Designing a nanobody against a nitrate reductase

A tyrosine on a helix, with leucines, arginines and an aspartate nearby, marks the site considered here. The target is a nitrate reductase from Halomonadaceae, possibly just one domain of it, and the binder is a nanobody. Every structure and effect on binding described here is a computer prediction, not a measurement.

Target sequence: MFHDPENRILAWLHADPVRCEALELAERLGLADWCLAAGFVRNLVWDRLHGYAHSTPLNDIDLVYFDPDDDSESRDRDLEGYLNSVSRLPWSVKNQARMHERNGDAPYRSTSDAMTYWVERETAVGVRLDGREACRWCLPSA

Starting nanobody: DVQLQESGGGLVQAGGSLRLSCAASGSFADSDDPGWWRQAPGKEREFVARIDSDGRTDLADSVKGRFTISIDSAENTLALQMNRLKPEDTAVYYCFALSHRLYWGQGTQVTVSS

This is the structural model for those sequences.
């Protein structure tokens, strides 16, 4: 039973085969502290609230994660190339452990911490798989 | 870290066959989705084939029906059987494996003469 907006959105995610495929592909990467964020959730909510018959196109699939032990840019580019080739979706992969200098921020401590710096509140929301069947929210840290 | 080593490349006449092999320092059975990419001179890298943990394969349209990808779990090797080779298959072929990041081999040259 859907008694709050978060459970309703998770139900919508589970009913969206494109997003389910994206979540499964991302989970298989095994990245530390990962989630699919930004337009991934926002565009789904927008489409469902407006009753669109066709999904708003995802301009990119934003995969964010946090791994300070291996924070090279080439790791991210390689993962993007792989994901683009196997899914035909426009992936963006960003290790938040390397992004603070480019963004003008203090070093981040986690993906959730990095999300506290995002300017657009509606994009500071993500989801990941927590086991094969359950989506779990990734939210800015409190 | 995973180290990958390709072998089996060479020069072959159009219509011929080659079998590429890739040996890994780690196990392909650890839920990696290993596969093959290729790069021809002056072109971008092109996906060729991958195999998932269930044994399902995905091949590029340009090689479907001609190439087969497989894993030999006993020898821990990835193979690419290439049949009915065409000059446009000429490229350096790279094995890849996914284990928290993408690992690449050094590549093996395949040259198909007309």
């Amino acid at each position: 039973m859907f008694h709050d907006p978060e459970n309703r959105i998770l139900a919508w995610l589970h009913a969206d085969p494109v997003r389910c495929e994206a979540l499964e592909l991302a989970e298989r990467l095994g990245l530390a502290d990962w989630c699919l964020a930004a337009g991934f959730v926002r565009n789904l909510v927008w489409d469902r609230l407006h009753g669109y018959a066709h999904s708003t196109p995802l301009n990119d699939i934003d995969l964010v994660y946090f791994d300070p032990d291996d924070d090279s840019e080439s790791r991210d580019r390689d993962l993007e190339g792989y994901l683009n080739s196997v899914s035909r979706l426009p992936w963006s992969v960003k290790n938040q452990a390397r992004m603070h200098e480019r963004n003008g921020d203090a070093p981040y401590r986690s993906t959730s911490d990095a999300m506290t710096y995002w300017v657009e509140r509606e994009t500071a929301v993500g989801v990941r798989l927590d086991g094969r069947e359950a989506c779990r929210w990734c939210l800015p840290s409190a | 870290d995973v180290q990958l080593q390709e072998s089996g490349g060479g020069l072959v006449q159009a219509g011929g066959s080659l079998r590429l092999s890739c040996a890994a320092s780690g196990s392909f059975a650890d839920s990696d989705d290993p596969g093959w990419w290729r790069q021809a001179p002056g072109k971008e890298r092109e996906f060729v084939a991958r195999i998932d943990s269930d044994g399902r394969t995905d091949l590029a349209d340009s090689v479907k029906g001609r190439f087969t990808i497989s894993i030999d779990s006993a020898e821990n090797t990835l193979a690419l059987q290439m049949n009915r080779l065409k000059p446009e298959d000429t490229a350096v072929y790279y094995c890849f494996a996914l284990s928290h990041r993408l690992y690449w081999g050094q590549g093996t040259q395949v040259t198909v003469s007309s």

Numbering runs sequentially along each chain and follows no antibody scheme. At the start, the binder's CDR3 loop rests Phe96, Leu98 and Leu102 against target Tyr82, while its framework residues Trp37 and Phe47 lie on target Ser85. In CDR1, Asp33 forms a salt bridge with target Arg28. Each mutant is made from the best design so far and compared with it, and all substitutions are in the binder.

1. Weaker or stronger in the prediction: the binder with alanine in place of Ser99, in CDR3? Result: weaker. Ser99 has no steady contact with the target, yet the mutant cannot be docked with confidence. The contacts do not explain this, and the starting design stays.

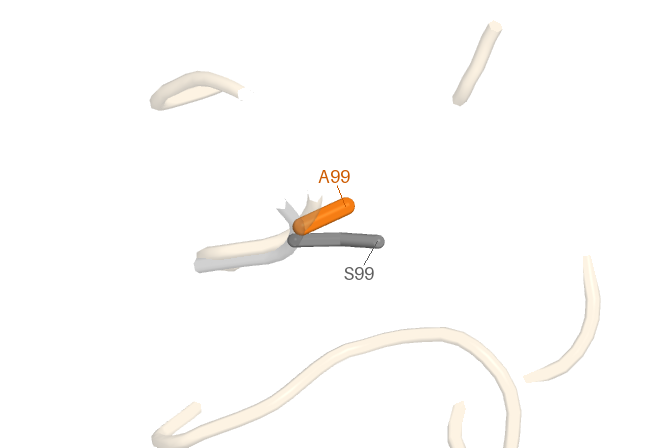
Alanine in place of Ser99, with the old side chain gray and the new one orange; target residues, blue in these close-ups, are too distant to appear. Only one of the repeated predictions is pictured each time, with dashes for its possible hydrogen bonds; a bond that most other predictions lack is treated as absent in the text.

2. Can you tell whether predicted affinity is lost or gained with glycine in place of Asp54, in CDR2, and leucine in place of Phe96, in CDR3? Result: it is gained. Position 54 makes no lasting contact before or after, and Leu96 meets target Tyr82 as the phenylalanine did, but the binder shifts. Its Asp32 now pairs with target Arg28, Trp37 reaches Tyr82, and Arg45 lies against Asp78. Binder Arg50 no longer sits near the like charge of Arg28, while His100 gives up its hydrogen bond and packing with target Gly30. Better charge matching may explain the gain, though neither substitution can be credited alone. Both are carried forward.

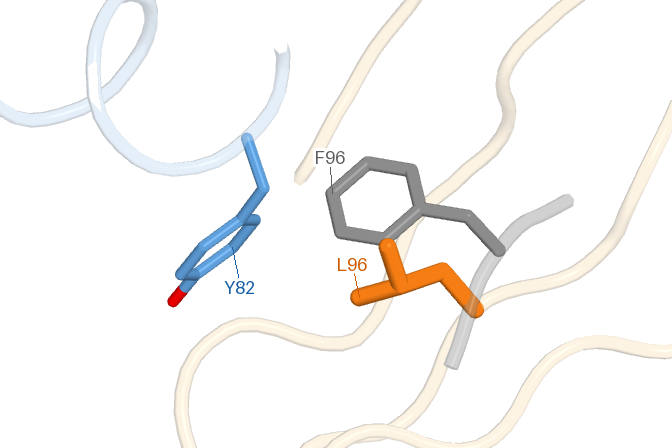
Leucine in place of Phe96, beside target Tyr82.

3. Does proline in place of Asp33, with glycine in place of Leu96, favour predicted binding or disfavour it? Result: it strongly disfavours it. Asp33 only grazes target Arg28 and Tyr82 in the shifted pose, while Leu96 sits against the tyrosine ring. The mutant has no reliable pose. Glycine removes a nonpolar side chain and proline restricts the CDR1 backbone, so either could be responsible.

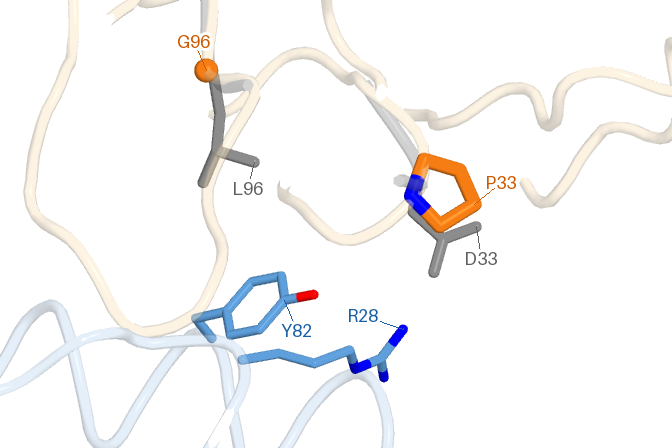
Proline at 33 and glycine at 96, laid onto the earlier design's pose, with target Arg28 and Tyr82.

4. Is tyrosine in place of His100, in CDR3, a predicted upgrade? Result: no, a large downgrade. His100 merely brushes target Arg28, Leu29 and Gly30, and with tyrosine no convincing complex emerges. Such light contact offers little explanation for so large a loss.

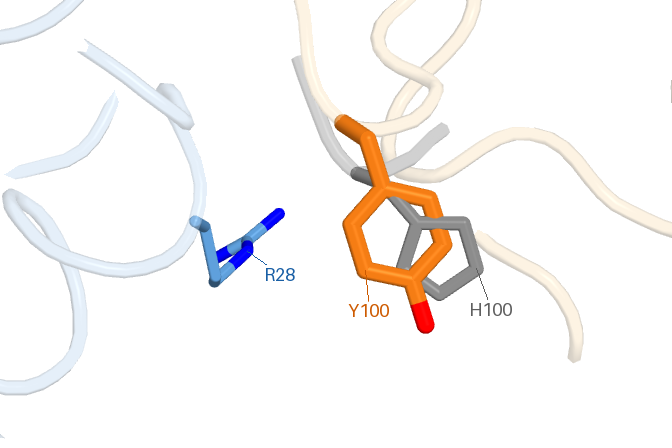
Tyrosine in place of His100, near target Arg28.

5. Does arginine in place of His100 leave predicted binding unchanged? Result: yes, roughly unchanged. Arginine skims the same target residues as histidine, and its positive charge carries no evident cost despite the nearby Arg28. With nothing gained, histidine stays.

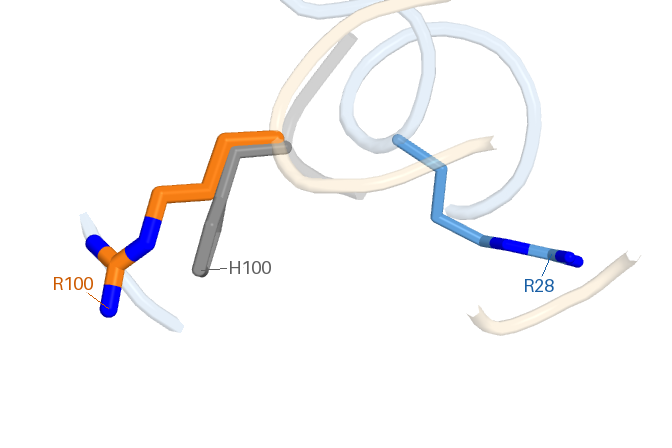
Arginine in place of His100, near target Arg28.

6. Weaker or stronger, as modelled: the binder with valine in place of His100? Result: much weaker. The mutant finds no dependable placement. Valine branches close to the backbone and may disturb the loop's shape, but that is a guess, and it would not account for tyrosine.

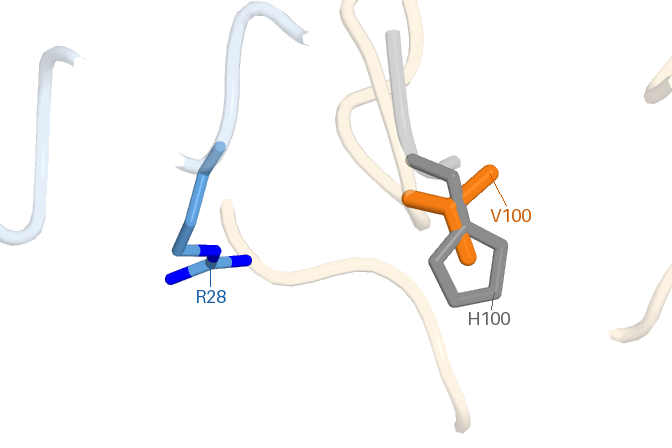
Valine in place of His100, near target Arg28.

7. Would you expect a loss or a gain of affinity with glycine in place of Arg101, in CDR3? Result: a predicted gain. Arg101 lies close to target Arg75, positive against positive. Gly101 instead forms a backbone-to-backbone hydrogen bond with target Arg28, and binder Leu102 gains contact with target Leu79. Removing the charge probably relieves repulsion, and glycine's flexibility may let the loop settle closer. This mutant becomes the best design so far.

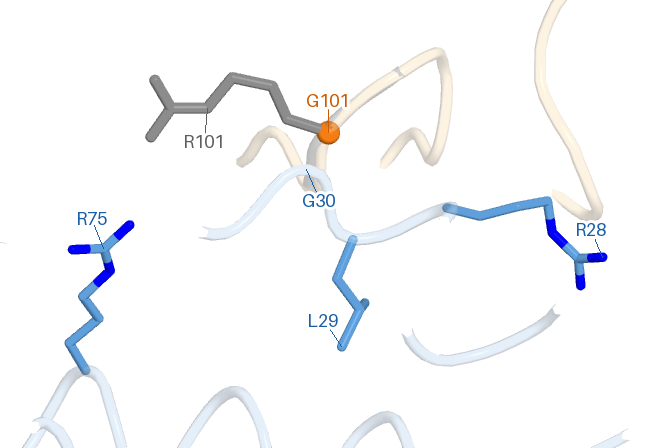
Glycine in place of Arg101, with target Arg28, Leu29, Gly30 and Arg75.

8. Do asparagine in place of Asp32, in CDR1, and valine in place of Leu102, in CDR3, favour modelled binding or disfavour it? Result: they disfavour it heavily. Asp32 supplies the salt bridge to target Arg28, and Leu102 lies on target Leu79 and Tyr82. Asparagine has no charge and valine has less reach, so either could explain why the mutant has no trustworthy pose.

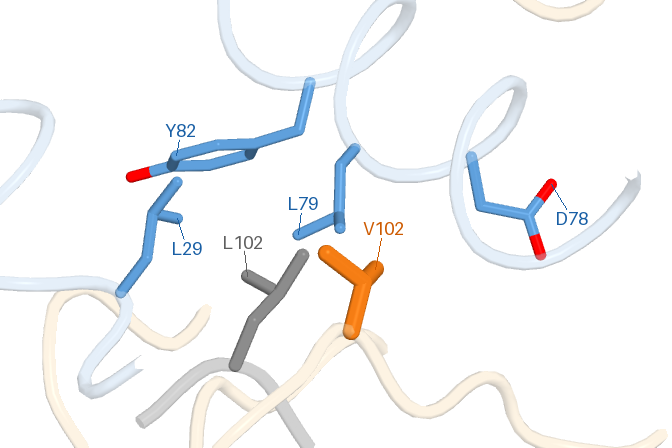
Valine in place of Leu102, with target Leu29, Asp78, Leu79 and Tyr82.

9. Is it an upgrade to put serine in place of Asp32, valine in place of Gly101 and valine in place of Leu102? Result: no, a steep predicted downgrade. The docking is again uncertain. Besides removing the acid and shortening the side chain at 102, this mutant adds bulk where the binder's backbone bonds to target Arg28. The effects cannot be separated.

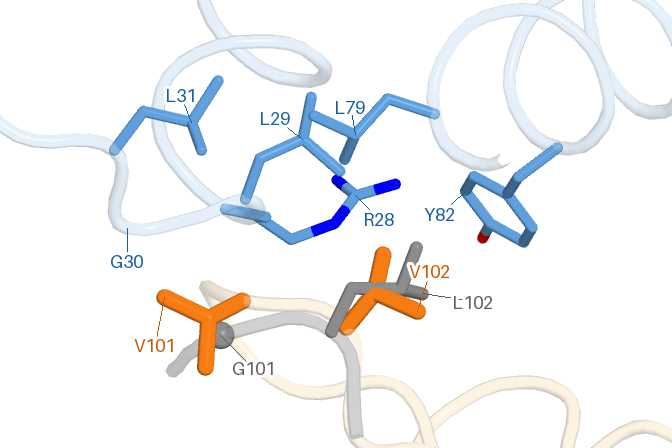
Valines at 101 and 102, laid onto the earlier design's pose, with target residues including Arg28, Leu29, Leu79 and Tyr82.

10. Does tyrosine in place of His100 leave predicted binding unchanged now that Gly101 is its neighbour? Result: no, binding goes down sharply. His100 just grazes target Arg28, while tyrosine lightly touches the stretch from Glu27 to Gly30. Binder Gly101 even gains a backbone hydrogen bond with target Leu29. These contacts leave the drop unexplained, and histidine stays.

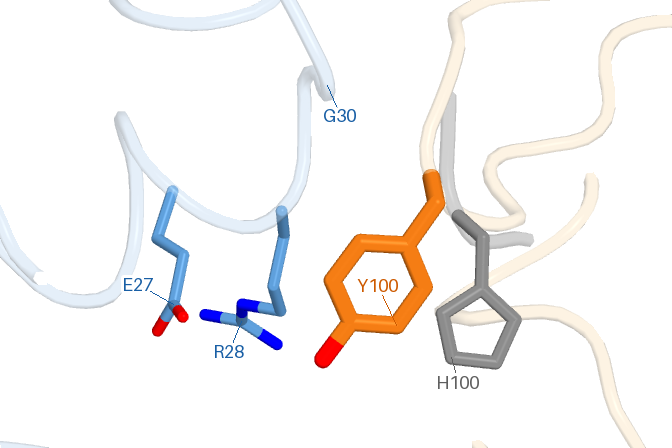
Tyrosine in place of His100, with target Glu27, Arg28 and Gly30.

11. Weaker or stronger in the prediction: the binder with glutamate in place of Gly101 and valine in place of Leu102? Result: far weaker. An acid might seem suited to the target's arginines, but no credible pose results. Glutamate may obstruct the backbone's approach to Arg28, or valine may cover Leu79 and Tyr82 poorly. Asp32 is intact here, so keeping it is not enough.

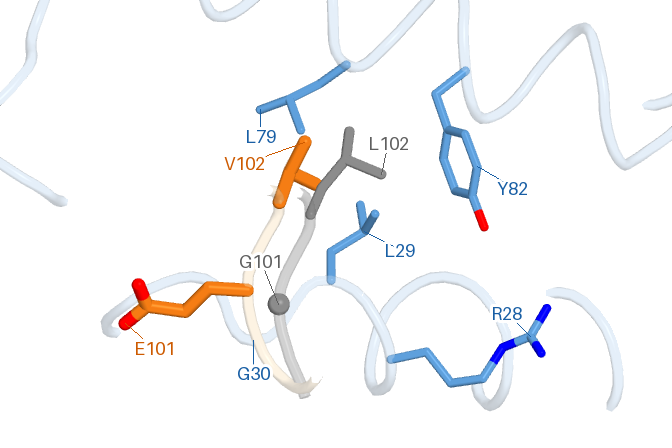
Glutamate at 101 and valine at 102, with target Arg28, Leu29, Gly30, Leu79 and Tyr82.

12. Can you say whether computed affinity falls or rises with tyrosine in place of Asp32 and histidine in place of Arg50, in CDR2? Result: it falls a long way. Arg50 rests on target Ser85 and hydrogen-bonds to both its side chain and its backbone. Histidine may be too short to do that, and tyrosine cannot supply a salt bridge to target Arg28. The mutant cannot be placed reliably, and either change may be to blame.

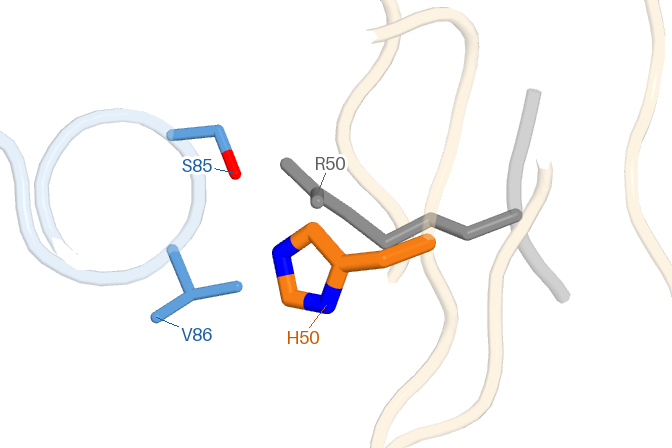
Histidine in place of Arg50, with target Ser85 and Val86.

13. Do methionine in place of Ser31, alanine in place of Ser99 and phenylalanine in place of Leu102 favour predicted binding or disfavour it? Result: they favour it. Positions 31, in CDR1, and 99 make no steady contact in either form. Phe102 keeps target Leu79 and Tyr82, and adds packing and a backbone hydrogen bond with Leu29, which binder Leu98 leaves. Binder Asp33 now lies against Tyr82 and hydrogen-bonds to it, and Phe47 regains Ser85. The broad ring plausibly suits this nonpolar patch, though it is not tested alone. All three substitutions are carried forward, including the alanine that fared worse by itself in the starting design.

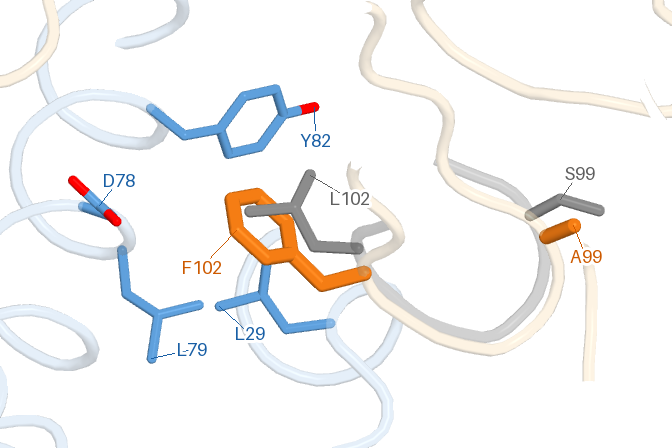
Phenylalanine at 102 and alanine at 99, with target Leu29, Asp78, Leu79 and Tyr82.

14. Is the mutant with tyrosine in place of Asp33, aspartate in place of His100 and serine in place of Phe102 an upgrade? Result: no, a severe downgrade in the prediction. No well-defined complex is found. Small, polar serine cannot cover target Leu29, Leu79 and Tyr82 as a ring does, and tyrosine may upset the hydrogen bond from position 33 to Tyr82. His100 has only a glancing contact to lose, but its replacement could matter too.

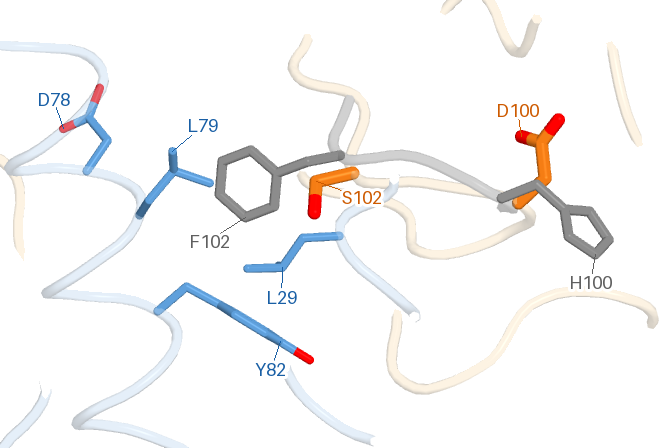
Serine at 102 and aspartate at 100, laid onto the earlier design's pose, with target Leu29, Asp78, Leu79 and Tyr82.

15. Do asparagine in place of Asp32 and isoleucine in place of Gly101 leave computed binding unchanged? Result: no, binding goes down greatly. By now Gly101 only brushes target Arg28, Leu29 and Gly30, yet there may be little room for a branched side chain. Asparagine also removes the charge that pairs with Arg28. The pose becomes uncertain, and the cause could be either.

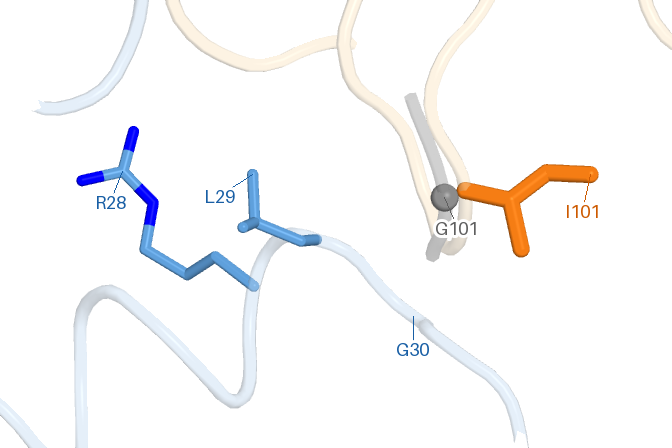
Isoleucine in place of Gly101, with target Arg28, Leu29 and Gly30.

16. Weaker or stronger, as modelled: the binder with isoleucine in place of Thr57, tyrosine in place of His100 and leucine in place of Phe102? Result: neither, it is about the same. Position 57, in CDR2, makes no lasting contact. Leu102 keeps target Leu79 and Tyr82 but loses the packing and backbone bond with Leu29, and binder Phe47 leaves Ser85. Perhaps in compensation, Tyr100 settles on target Gly30 and Leu98 returns to Leu29. Tyrosine at 100, costly before, is tolerated in this setting. None of these substitutions is kept.

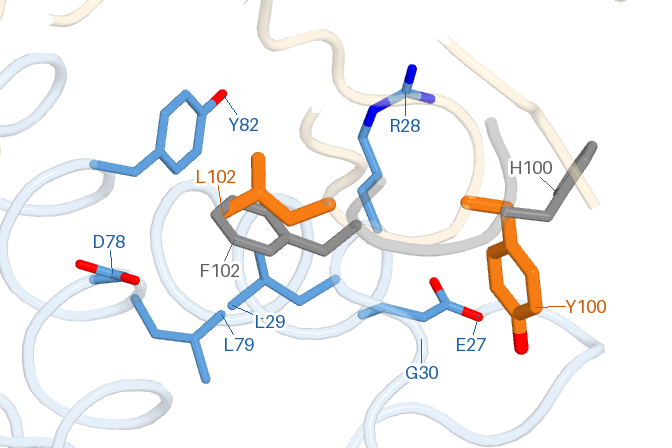
Leucine at 102 and tyrosine at 100, with target residues including Leu29, Gly30, Leu79 and Tyr82.

The best design overall is mutant 13, which differs from the start by Met31, Gly54, Leu96, Ala99, Gly101 and Phe102. It is predicted to bind far better than the starting nanobody, with moderate confidence in the interface.

Final sequence: DVQLQESGGGLVQAGGSLRLSCAASGSFADMDDPGWWRQAPGKEREFVARIDSGGRTDLADSVKGRFTISIDSAENTLALQMNRLKPEDTAVYYCLALAHGFYWGQGTQVTVSS

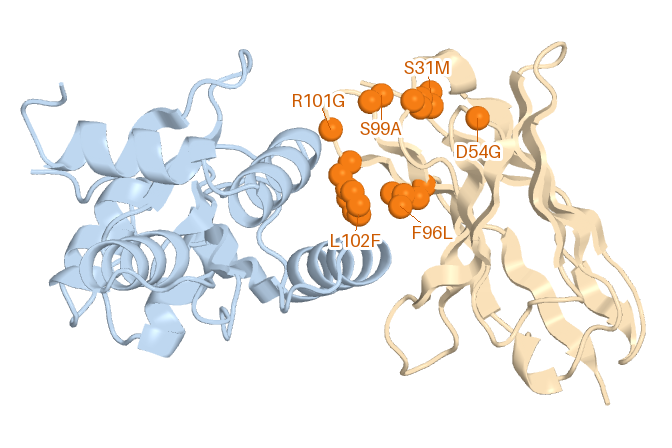
The final complex, with the target pale blue, the binder pale orange and the side chains that differ from the start as orange spheres.

What does this target want from a binder? The predictions favour nonpolar side chains around its Tyr82, supplied by binder Trp37, Leu96, Leu98 and Phe102, with a hydrogen bond from Asp33. Position 102 also covers target Leu79 and, as phenylalanine, Leu29; leucine serves there too. Around this core they favour matched charges: binder Asp32 with target Arg28, and framework Glu44 and Arg45 with target Arg77 and Asp78. Binder Arg50 and Phe47 hold target Ser85, and Trp104 rests on Asp78, although the framework positions are never varied. Glycine is preferred at 101.

The predictions argue against arginine at 101, close to target Arg75. They also discourage replacing Asp32, Asp33 or Arg50, putting valine, isoleucine or glutamate at 101, stripping the side chain at 96, and going smaller than leucine at 102, though all of those changes come only in combinations. Positions 99 and 100 touch the target little or not at all, yet substitutions there can be costly, and the same one can fare differently as the rest of the binder changes.